# A nanobody against a bacterial redoxin domain-containing protein

The surface this nanobody covers on its target, a bacterial redoxin domain-containing protein, consists largely of loops, bordered by pieces of helix and strand. Every complex described here is a model, and every binding outcome is a prediction drawn from such models, not a measurement.

Target sequence: MFKKVIWTGLLLAFFAVWQFSGCSKKSNEGNSKTAGTSSKQTAGAAKTSANSQTPLNKMKTNPGTEKSVNNAAPENVLSANIKQYMKKLQIQAPIKSVEAMDFTGVNLNGETVKLSDYRGKVVFLNFWATWCPWCVKEMPSMQTLLEKMQKTNGKNFVILAVDAGESKSQVVKWLKDKNLKFDFVLDPKSQINGMYGVRGLPSTYIVRKNGRILGRAVGARDWATEASYKLFEALLKE

Starting nanobody: QVQLVESGGGLVQAEGSLRLSCLVSGDIPSLGILGWYRQAPGKQREFVARIWYNNKTEYADSVRGRFTISKDNSKKTLYLQMGSLQPEDTAVYYCRLELFDDYWGQGTQVTVSS

Predicted starting complex, target first:
């Protein structure tokens, strides 16, 4: 009861910067070799204004409601209820309907895992690491969500937890005393992380039964909430 | 923060060719969708061409066969090769990056004289 009150009071003040709630592991590669930041100096030609204006041409409209010809990509249409729950959870939907990029990884038993093997299921695709405090902080609520959804839906709801940049032995050692029933996937070279553009941990993608991305959550959440339960129940009935 | 800067516009005679470039700076997700749109005076902005993260391309019917969209990931640059240009292609051309957020460049003018 009183835990919620304390949390709410402070975090709302910094609502503008969600990316800070994540953990970033710089791949210590001081040589990201940045071989390409060729952002040539621009001549300040444009300058200052380009950036200071609200980054988007915000109005709710256009610059271009794309007028379809034959080849327009489909817009991402979501029901009002799903949109409402996503807003409460701060889950951002893609602008266009997109298929989640398939990948192949290896689980803790050495078995091959592909994202496409989960078609027909709702996949909570989580990116984490053992050193990430915010990742660890959200995991109890993820476990609660998993148990609640699987009680009535079985393995049609899964948490696929992709470990960023660590060895199997690091992950197994860390899990030894944890009661987490996630499907863990190793990403020791951060290839899956890079494919999904993960810049900070935790990051979560929600993948629908048809393999399309519902949305992305950057940073930690309490996943054991009524909005979360209603969201995933709706996705499971699709 | 992501910025898009177009270049390569200008005045060209009908039947001529032009190549537009769009430099993308900042952190870009690999799932991003890059595209070109154009707006002629007094008209609404319209779709021209798009390239998806998996390299699938799409074109408006009015430019299919004359325009080619491509990208160079190492240079973080999107291209539009425009051939067989006609006066009707006169417009401001905008680069767009979209997936979760929607980013637009400031545009580059293309003028095709008869």
């Amino acid at each position: 009861m009183f835990k919620k009150v304390i949390w709410t009071g402070l975090l709302l003040a910094f609502f503008a910067v969600w990316q800070f709630s994540g953990c970033s592991k710089k791949s210590n590669e001081g040589n990201s070799k940045t071989a390409g930041t060729s952002s040539k100096q621009t001549a300040g030609a444009a300058k200052t204004s380009a950036n200071s204006q609200t980054p988007l041409n915000k109005m709710k409209t256009n610059p271009g409601t794309e007028k379809s010809v034959n080849n327009a990509a489909p817009e991402n249409v979501l029901s009002a209820n799903i949109k409402q729950y996503m807003k409460k959870l701060q889950i951002q939907a893609p602008i266009k309907s997109v298929e989640a990029m398939d990948f192949t990884g290896v689980n803790l038993n050495g078995e091959t895992v592909k994202l496409s093997d989960y078609r027909g299921k709702v996949v909570f695709l989580n990116f984490w690491a053992t050193w990430c405090p915010w990742c660890v902080k959200e995991m109890p609520s993820m476990q609660t969500l998993l148990e609640k959804m699987q009680k009535t839906n079985g393995k049609n709801f899964v948490i696929l937890a992709v470990d960023a940049g660590e060895s199997k032995s690091q992950v197994v050692k860390w899990l030894k005393d944890k009661n987490l029933k996630f499907d863990f996937v190793l990403d020791p070279k951060s290839q899956i992380n890079g494919m999904y553009g993960v810049r900070g941990l935790p990051s979560t993608y929600i993948v629908r039964k048809n393999g399309r991305i519902l949305g992305r959550a950057v940073g930690a959440r309490d996943w054991a909430t009524e909005a979360s339960y209603k969201l995933f129940e709706a996705l499971l009935k699709e | 923060q992501v910025q898009l800067v177009e270049s390569g516009g200008g005045l060209v005679q009908a039947e001529g060719s032009l190549r537009l470039s769009c430099l993308v700076s900042g952190d870009i997700p690999s799932l991003g969708i890059l595209g070109w749109y154009r707006q002629a005076p007094g008209k609404q902005r319209e779709f021209v061409a798009r390239i998806w993260y998996n390299n699938k391309t799409e074109y408006a019917d009015s430019v299919r066969g004359r325009f080619t969209i491509s990208k160079d990931n190492s240079k973080k640059t999107l291209y539009l090769q425009m051939g067989s240009l006609q006066p009707e292609d006169t417009a401001v051309y905008y680069c767009r990056l979209e997936l979760f957020d929607d980013y637009w460049g400031q545009g580059t003018q293309v003028t095709v004289s008869s």

Residues are numbered sequentially along each chain, without an antibody numbering scheme. At the outset, the binder's CDR3 lies along target residues Gln92 to Val98, while CDR1 reaches target Met101, Met195, Tyr196 and Arg199. Each variant is built on, and compared with, the best design so far, called the current lead.

## CDR3 and CDR1

What does R96N/D101S do in CDR3? Predicted binding is weaker, and the starting design remains the lead. Binder Arg96 sits near the like-charged target Lys96, and binder Asp101 hydrogen-bonds to target Gln92. Removing a repulsion might seem helpful, but the variant has no reliable placement, and neither mutation can be singled out.

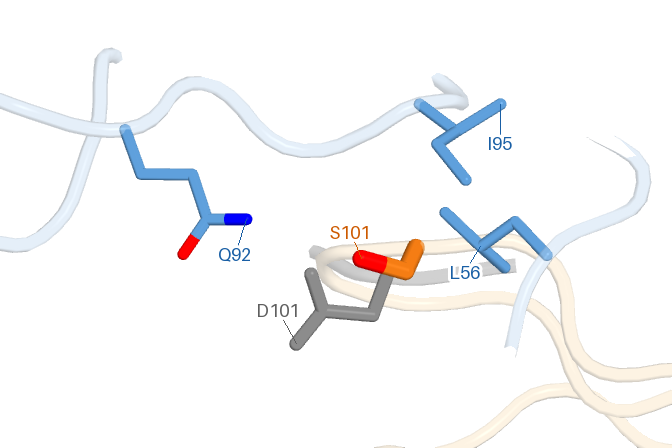
D101S near target Gln92 and Ile95, overlaid on the earlier pose, with the old side chain gray, the new one orange and target residues blue. The close-ups each come from a single predicted structure, whose polar contacts are dashed; some don't hold up in repeat predictions, and the text doesn't count them.

How does L31M/D102E fare? It strengthens predicted binding and becomes the current lead. In CDR1, Leu31 packs against target Met101 and Tyr196; Met31 also reaches Ala100, Tyr205 and Ile213, suggesting that a longer, flexible chain fills this hydrophobic patch better. In CDR3, Glu102 only grazes target Ile95, where Asp102 packs. The pose shifts, and the two mutations share the credit.

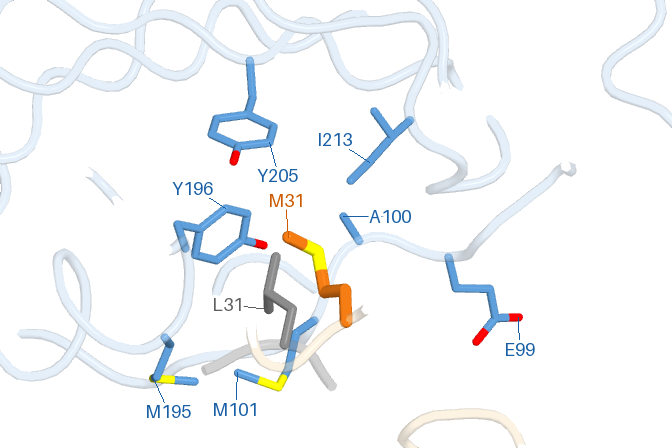
L31M among target Ala100, Met101, Tyr196, Tyr205 and Ile213.

What happens with F100H in CDR3? Predicted binding is much weaker. Binder Phe100 packs against target Gln92, Ala93, Pro94, Tyr205, Gly215 and Arg216, and its backbone hydrogen-bonds to Gln92. With histidine, no dependable pose emerges; a smaller, polar ring probably suits this pocket poorly.

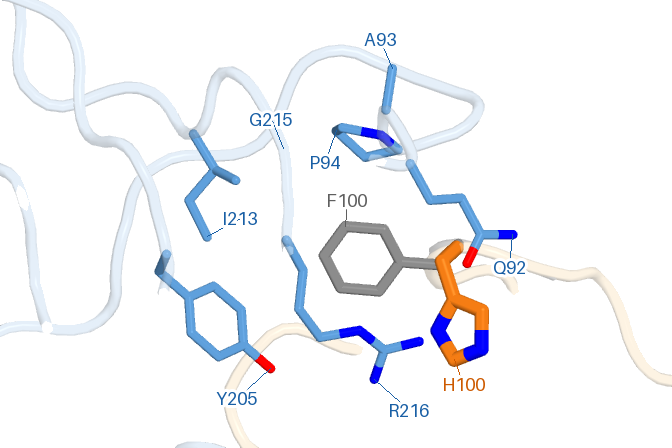
F100H, overlaid on the earlier pose, beside target Gln92, Pro94, Tyr205 and Arg216.

And P29G/E102D? Predicted binding is essentially unchanged, so the lead stays. In CDR1, Gly29 merely brushes the target around Met195 to Gly197, as proline does. Asp102 restores packing on target Ile95, and binder Trp52 gains contact with target Lys96, without net benefit.

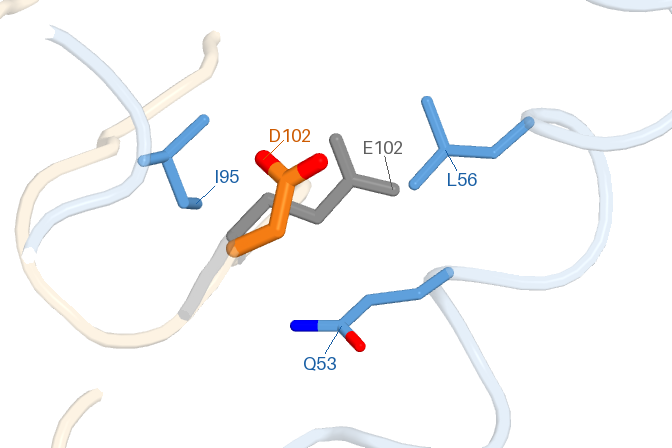
E102D near target Gln53, Leu56 and Ile95, with the old binder overlaid on the new pose.

## CDR2 and CDR3

What follows from Y53H/D101E? Predicted binding is stronger, and both mutations carry forward. In CDR2, His53 keeps tyrosine's packing on target Met101 and adds a hydrogen bond to the target's Glu99 backbone, which the current lead lacks. Glu101 gives up aspartate's hydrogen bond to target Gln92. The compact polar ring may explain the gain, but it is not tested alone.

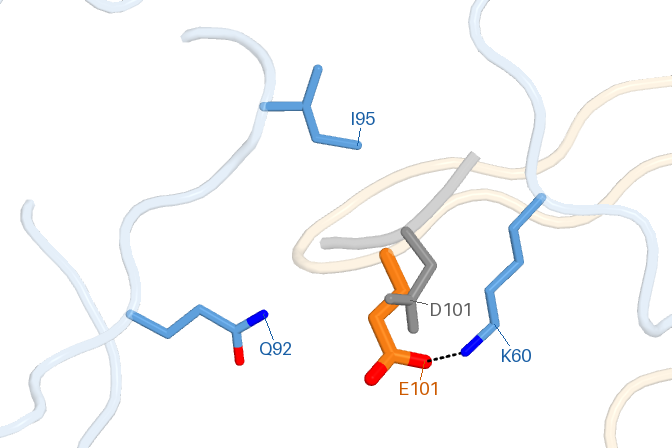
D101E near target Lys60, Gln92 and Ile95.

Does Y103L in CDR3 matter? It weakens predicted binding, although neither side chain holds a steady target contact. The pose shifts, costing binder Arg50 its packing on target Lys96 and binder Trp52 its hydrogen bond to the target's Ser97 backbone. Tyr103 may support the interface indirectly.

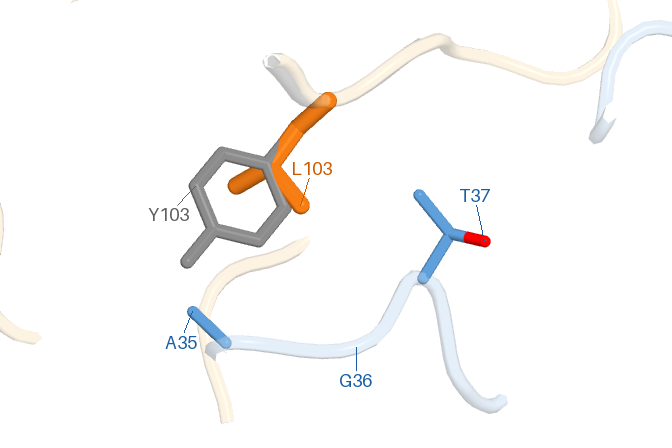
Y103L near target Ala35, Gly36 and Thr37, with the old binder overlaid on the new pose.

What about F100L? Predicted binding is far weaker, and the variant finds no convincing pose. Leucine is hydrophobic, so hydrophobicity alone seems insufficient: the pocket between target Pro94, Tyr205 and Arg216 appears to need the broad, flat ring of Phe100.

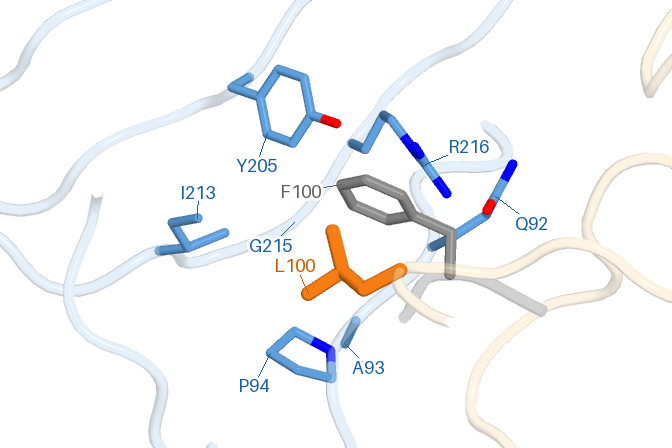
F100L beside target Gln92, Pro94, Tyr205 and Arg216.

What is the effect of Y59F in CDR2? Predicted binding stays about level, and the lead is unchanged. The pose differs, but neither ring touches the target consistently, so the hydroxyl seems dispensable.

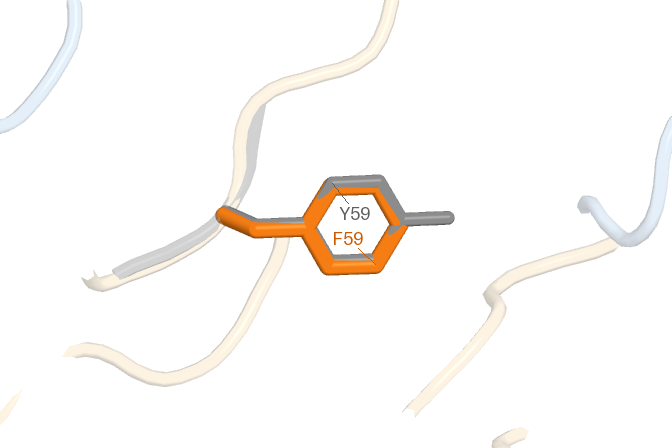
Y59F, with the old binder overlaid on the new pose and no target residue close enough to draw.

## CDR1 beside target Met195

How does S30Y compare? Its predicted binding is weaker. Tyr30 keeps serine's backbone hydrogen bond to the target's Met195 backbone and adds packing on target Met101, but the binder adopts a different pose. The extra bulk may unsettle the surrounding fit.

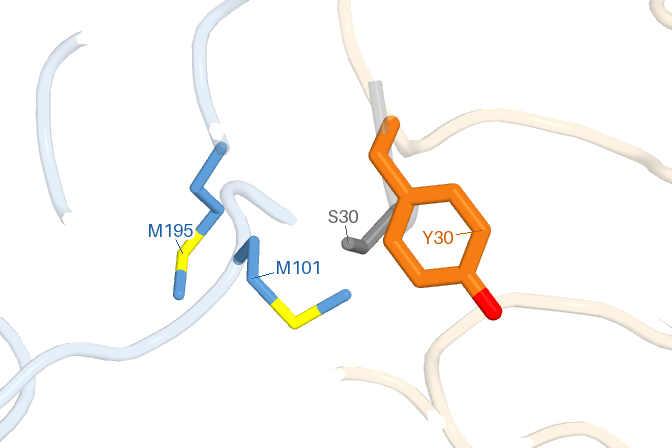
S30Y beside target Met101 and Met195.

What does S30G do? Predicted binding is stronger, making this variant the current lead. The same backbone hydrogen bond persists in a shifted pose. With tyrosine worse than serine and glycine better, this position seems to work through its backbone and to benefit from smallness or flexibility.

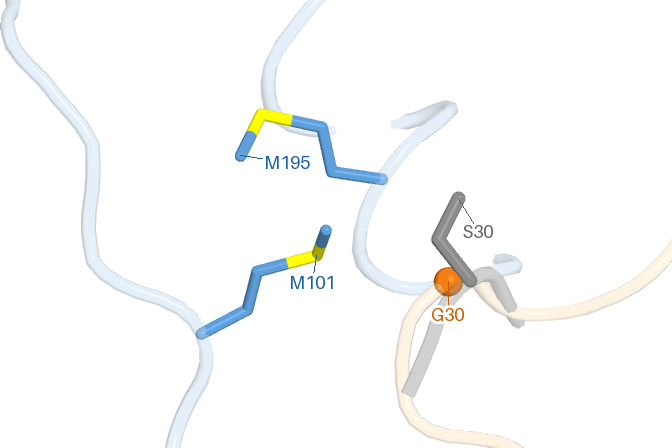
S30G beside target Met101 and Met195, with the old binder overlaid on the new pose.

## Across the CDRs

What comes of Y59R/F100Y? Predicted binding becomes much weaker. Arg59, like tyrosine, makes no steady target contact. Tyr100 loses phenylalanine's packing on target Tyr205 and Gly215 and its backbone hydrogen bond to Gln92. Hydrogen bonds from binder Gly30 to target Met195 and binder Asn54 to target Glu99 also disappear. The added hydroxyl plausibly fits the pocket badly, though Y59R may contribute.

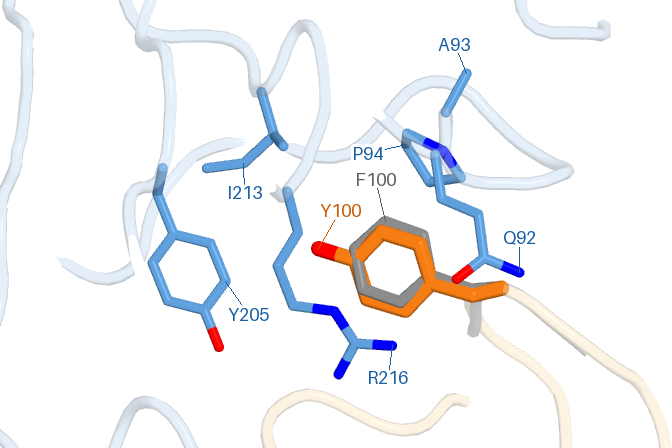
F100Y beside target Gln92, Pro94, Tyr205 and Arg216, with the old binder overlaid on the new pose.

What does E102D do by itself? Predicted binding is weaker, so Glu102 stays. Aspartate packs more closely on target Ile95, but the pose shifts and binder Asn54 loses its hydrogen bond to target Glu99. The earlier pairing with P29G was neutral, so the cost may depend on the rest of the binder.

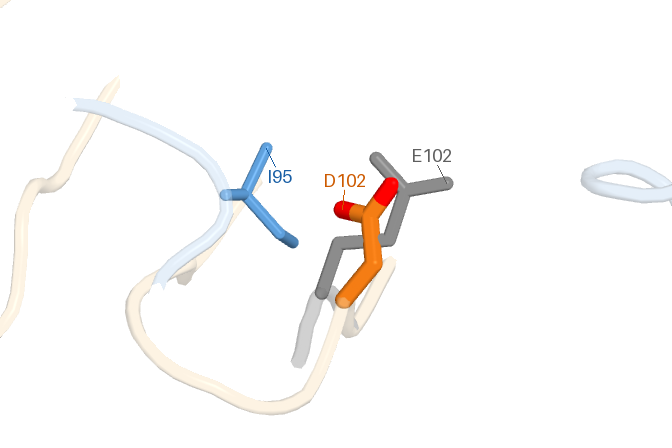
E102D beside target Ile95, with the old binder overlaid on the new pose.

How does W52R in CDR2 turn out? It gives stronger predicted binding and takes over as the lead. Arg52 retains tryptophan's hydrogen bond to the target's Ser97 backbone but loses its packing on target Val98. The pose shifts, and the contacts do not explain the gain.

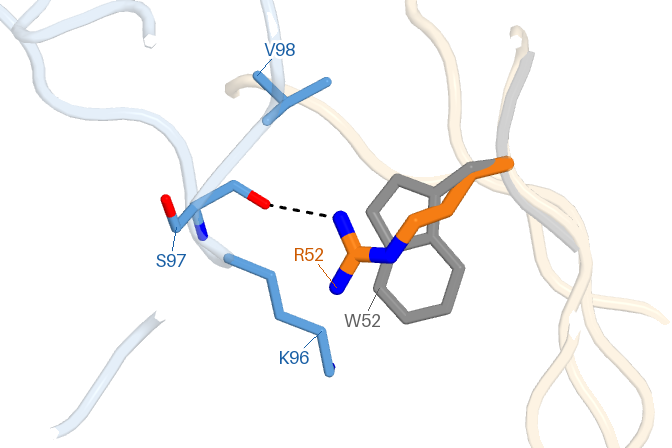
W52R beside target Lys96, Ser97 and Val98, with the old binder overlaid on the new pose.

What does P29N/G32A bring to CDR1? Predicted binding is stronger, and both mutations are kept. Pro29 only skims target Met195, whereas Asn29, in a different pose, packs on target Tyr196 and hydrogen-bonds to its backbone and to target Tyr205. An amide can make bonds that proline cannot. Ala32, like glycine, has no steady target contact but could shape the loop, so the credit remains joint.

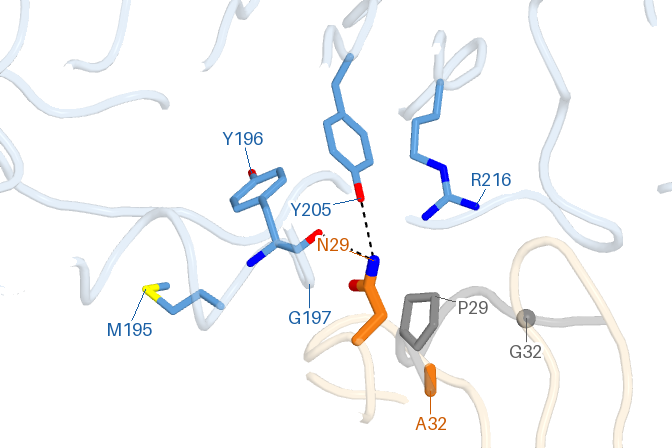
P29N/G32A near target Met195, Tyr196, Gly197, Tyr205 and Arg216.

## What this target wants from a binder

The best design overall carries P29N/S30G/L31M/G32A/W52R/Y53H/D101E/D102E. Its modelled interface is confident, and its predicted binding is far stronger than that of the starting nanobody.

Best design: QVQLVESGGGLVQAEGSLRLSCLVSGDINGMAILGWYRQAPGKQREFVARIRHNNKTEYADSVRGRFTISKDNSKKTLYLQMGSLQPEDTAVYYCRLELFEEYWGQGTQVTVSS

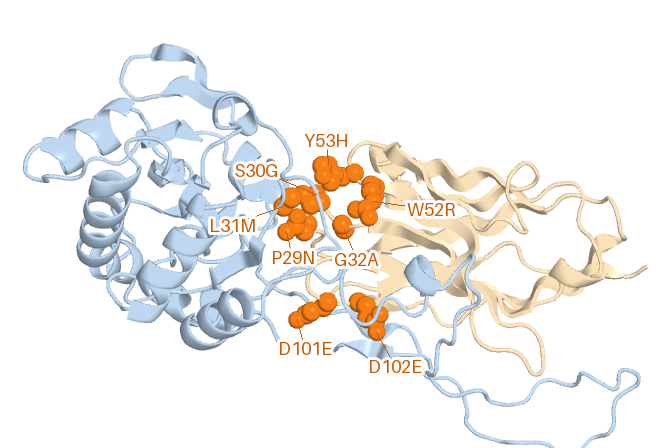
The whole final complex, with the target pale blue, the binder pale orange and side chains that differ from the start as orange spheres.

The predictions favor phenylalanine at binder position 100, against target Pro94, Tyr205 and Arg216. In CDR1, they favor a hydrogen-bonding amide at 29, glycine at 30 and a flexible hydrophobic chain at 31, though the mutations at 29 and 31 each arrive with a partner. In CDR2, the favored Arg52 and His53 hydrogen-bond to the backbone of target Ser97 and Glu99. Two salt bridges, never tested by mutation, appear in both the starting and best designs: binder Asp27 to target Arg199, and binder Glu98 to target Lys96.

The predictions argue against replacing binder Phe100, adding bulk at 30, shortening Glu102 alone or swapping Tyr103 for leucine. They also suggest judging the whole pose, since a side chain can gain a contact while predicted binding weakens.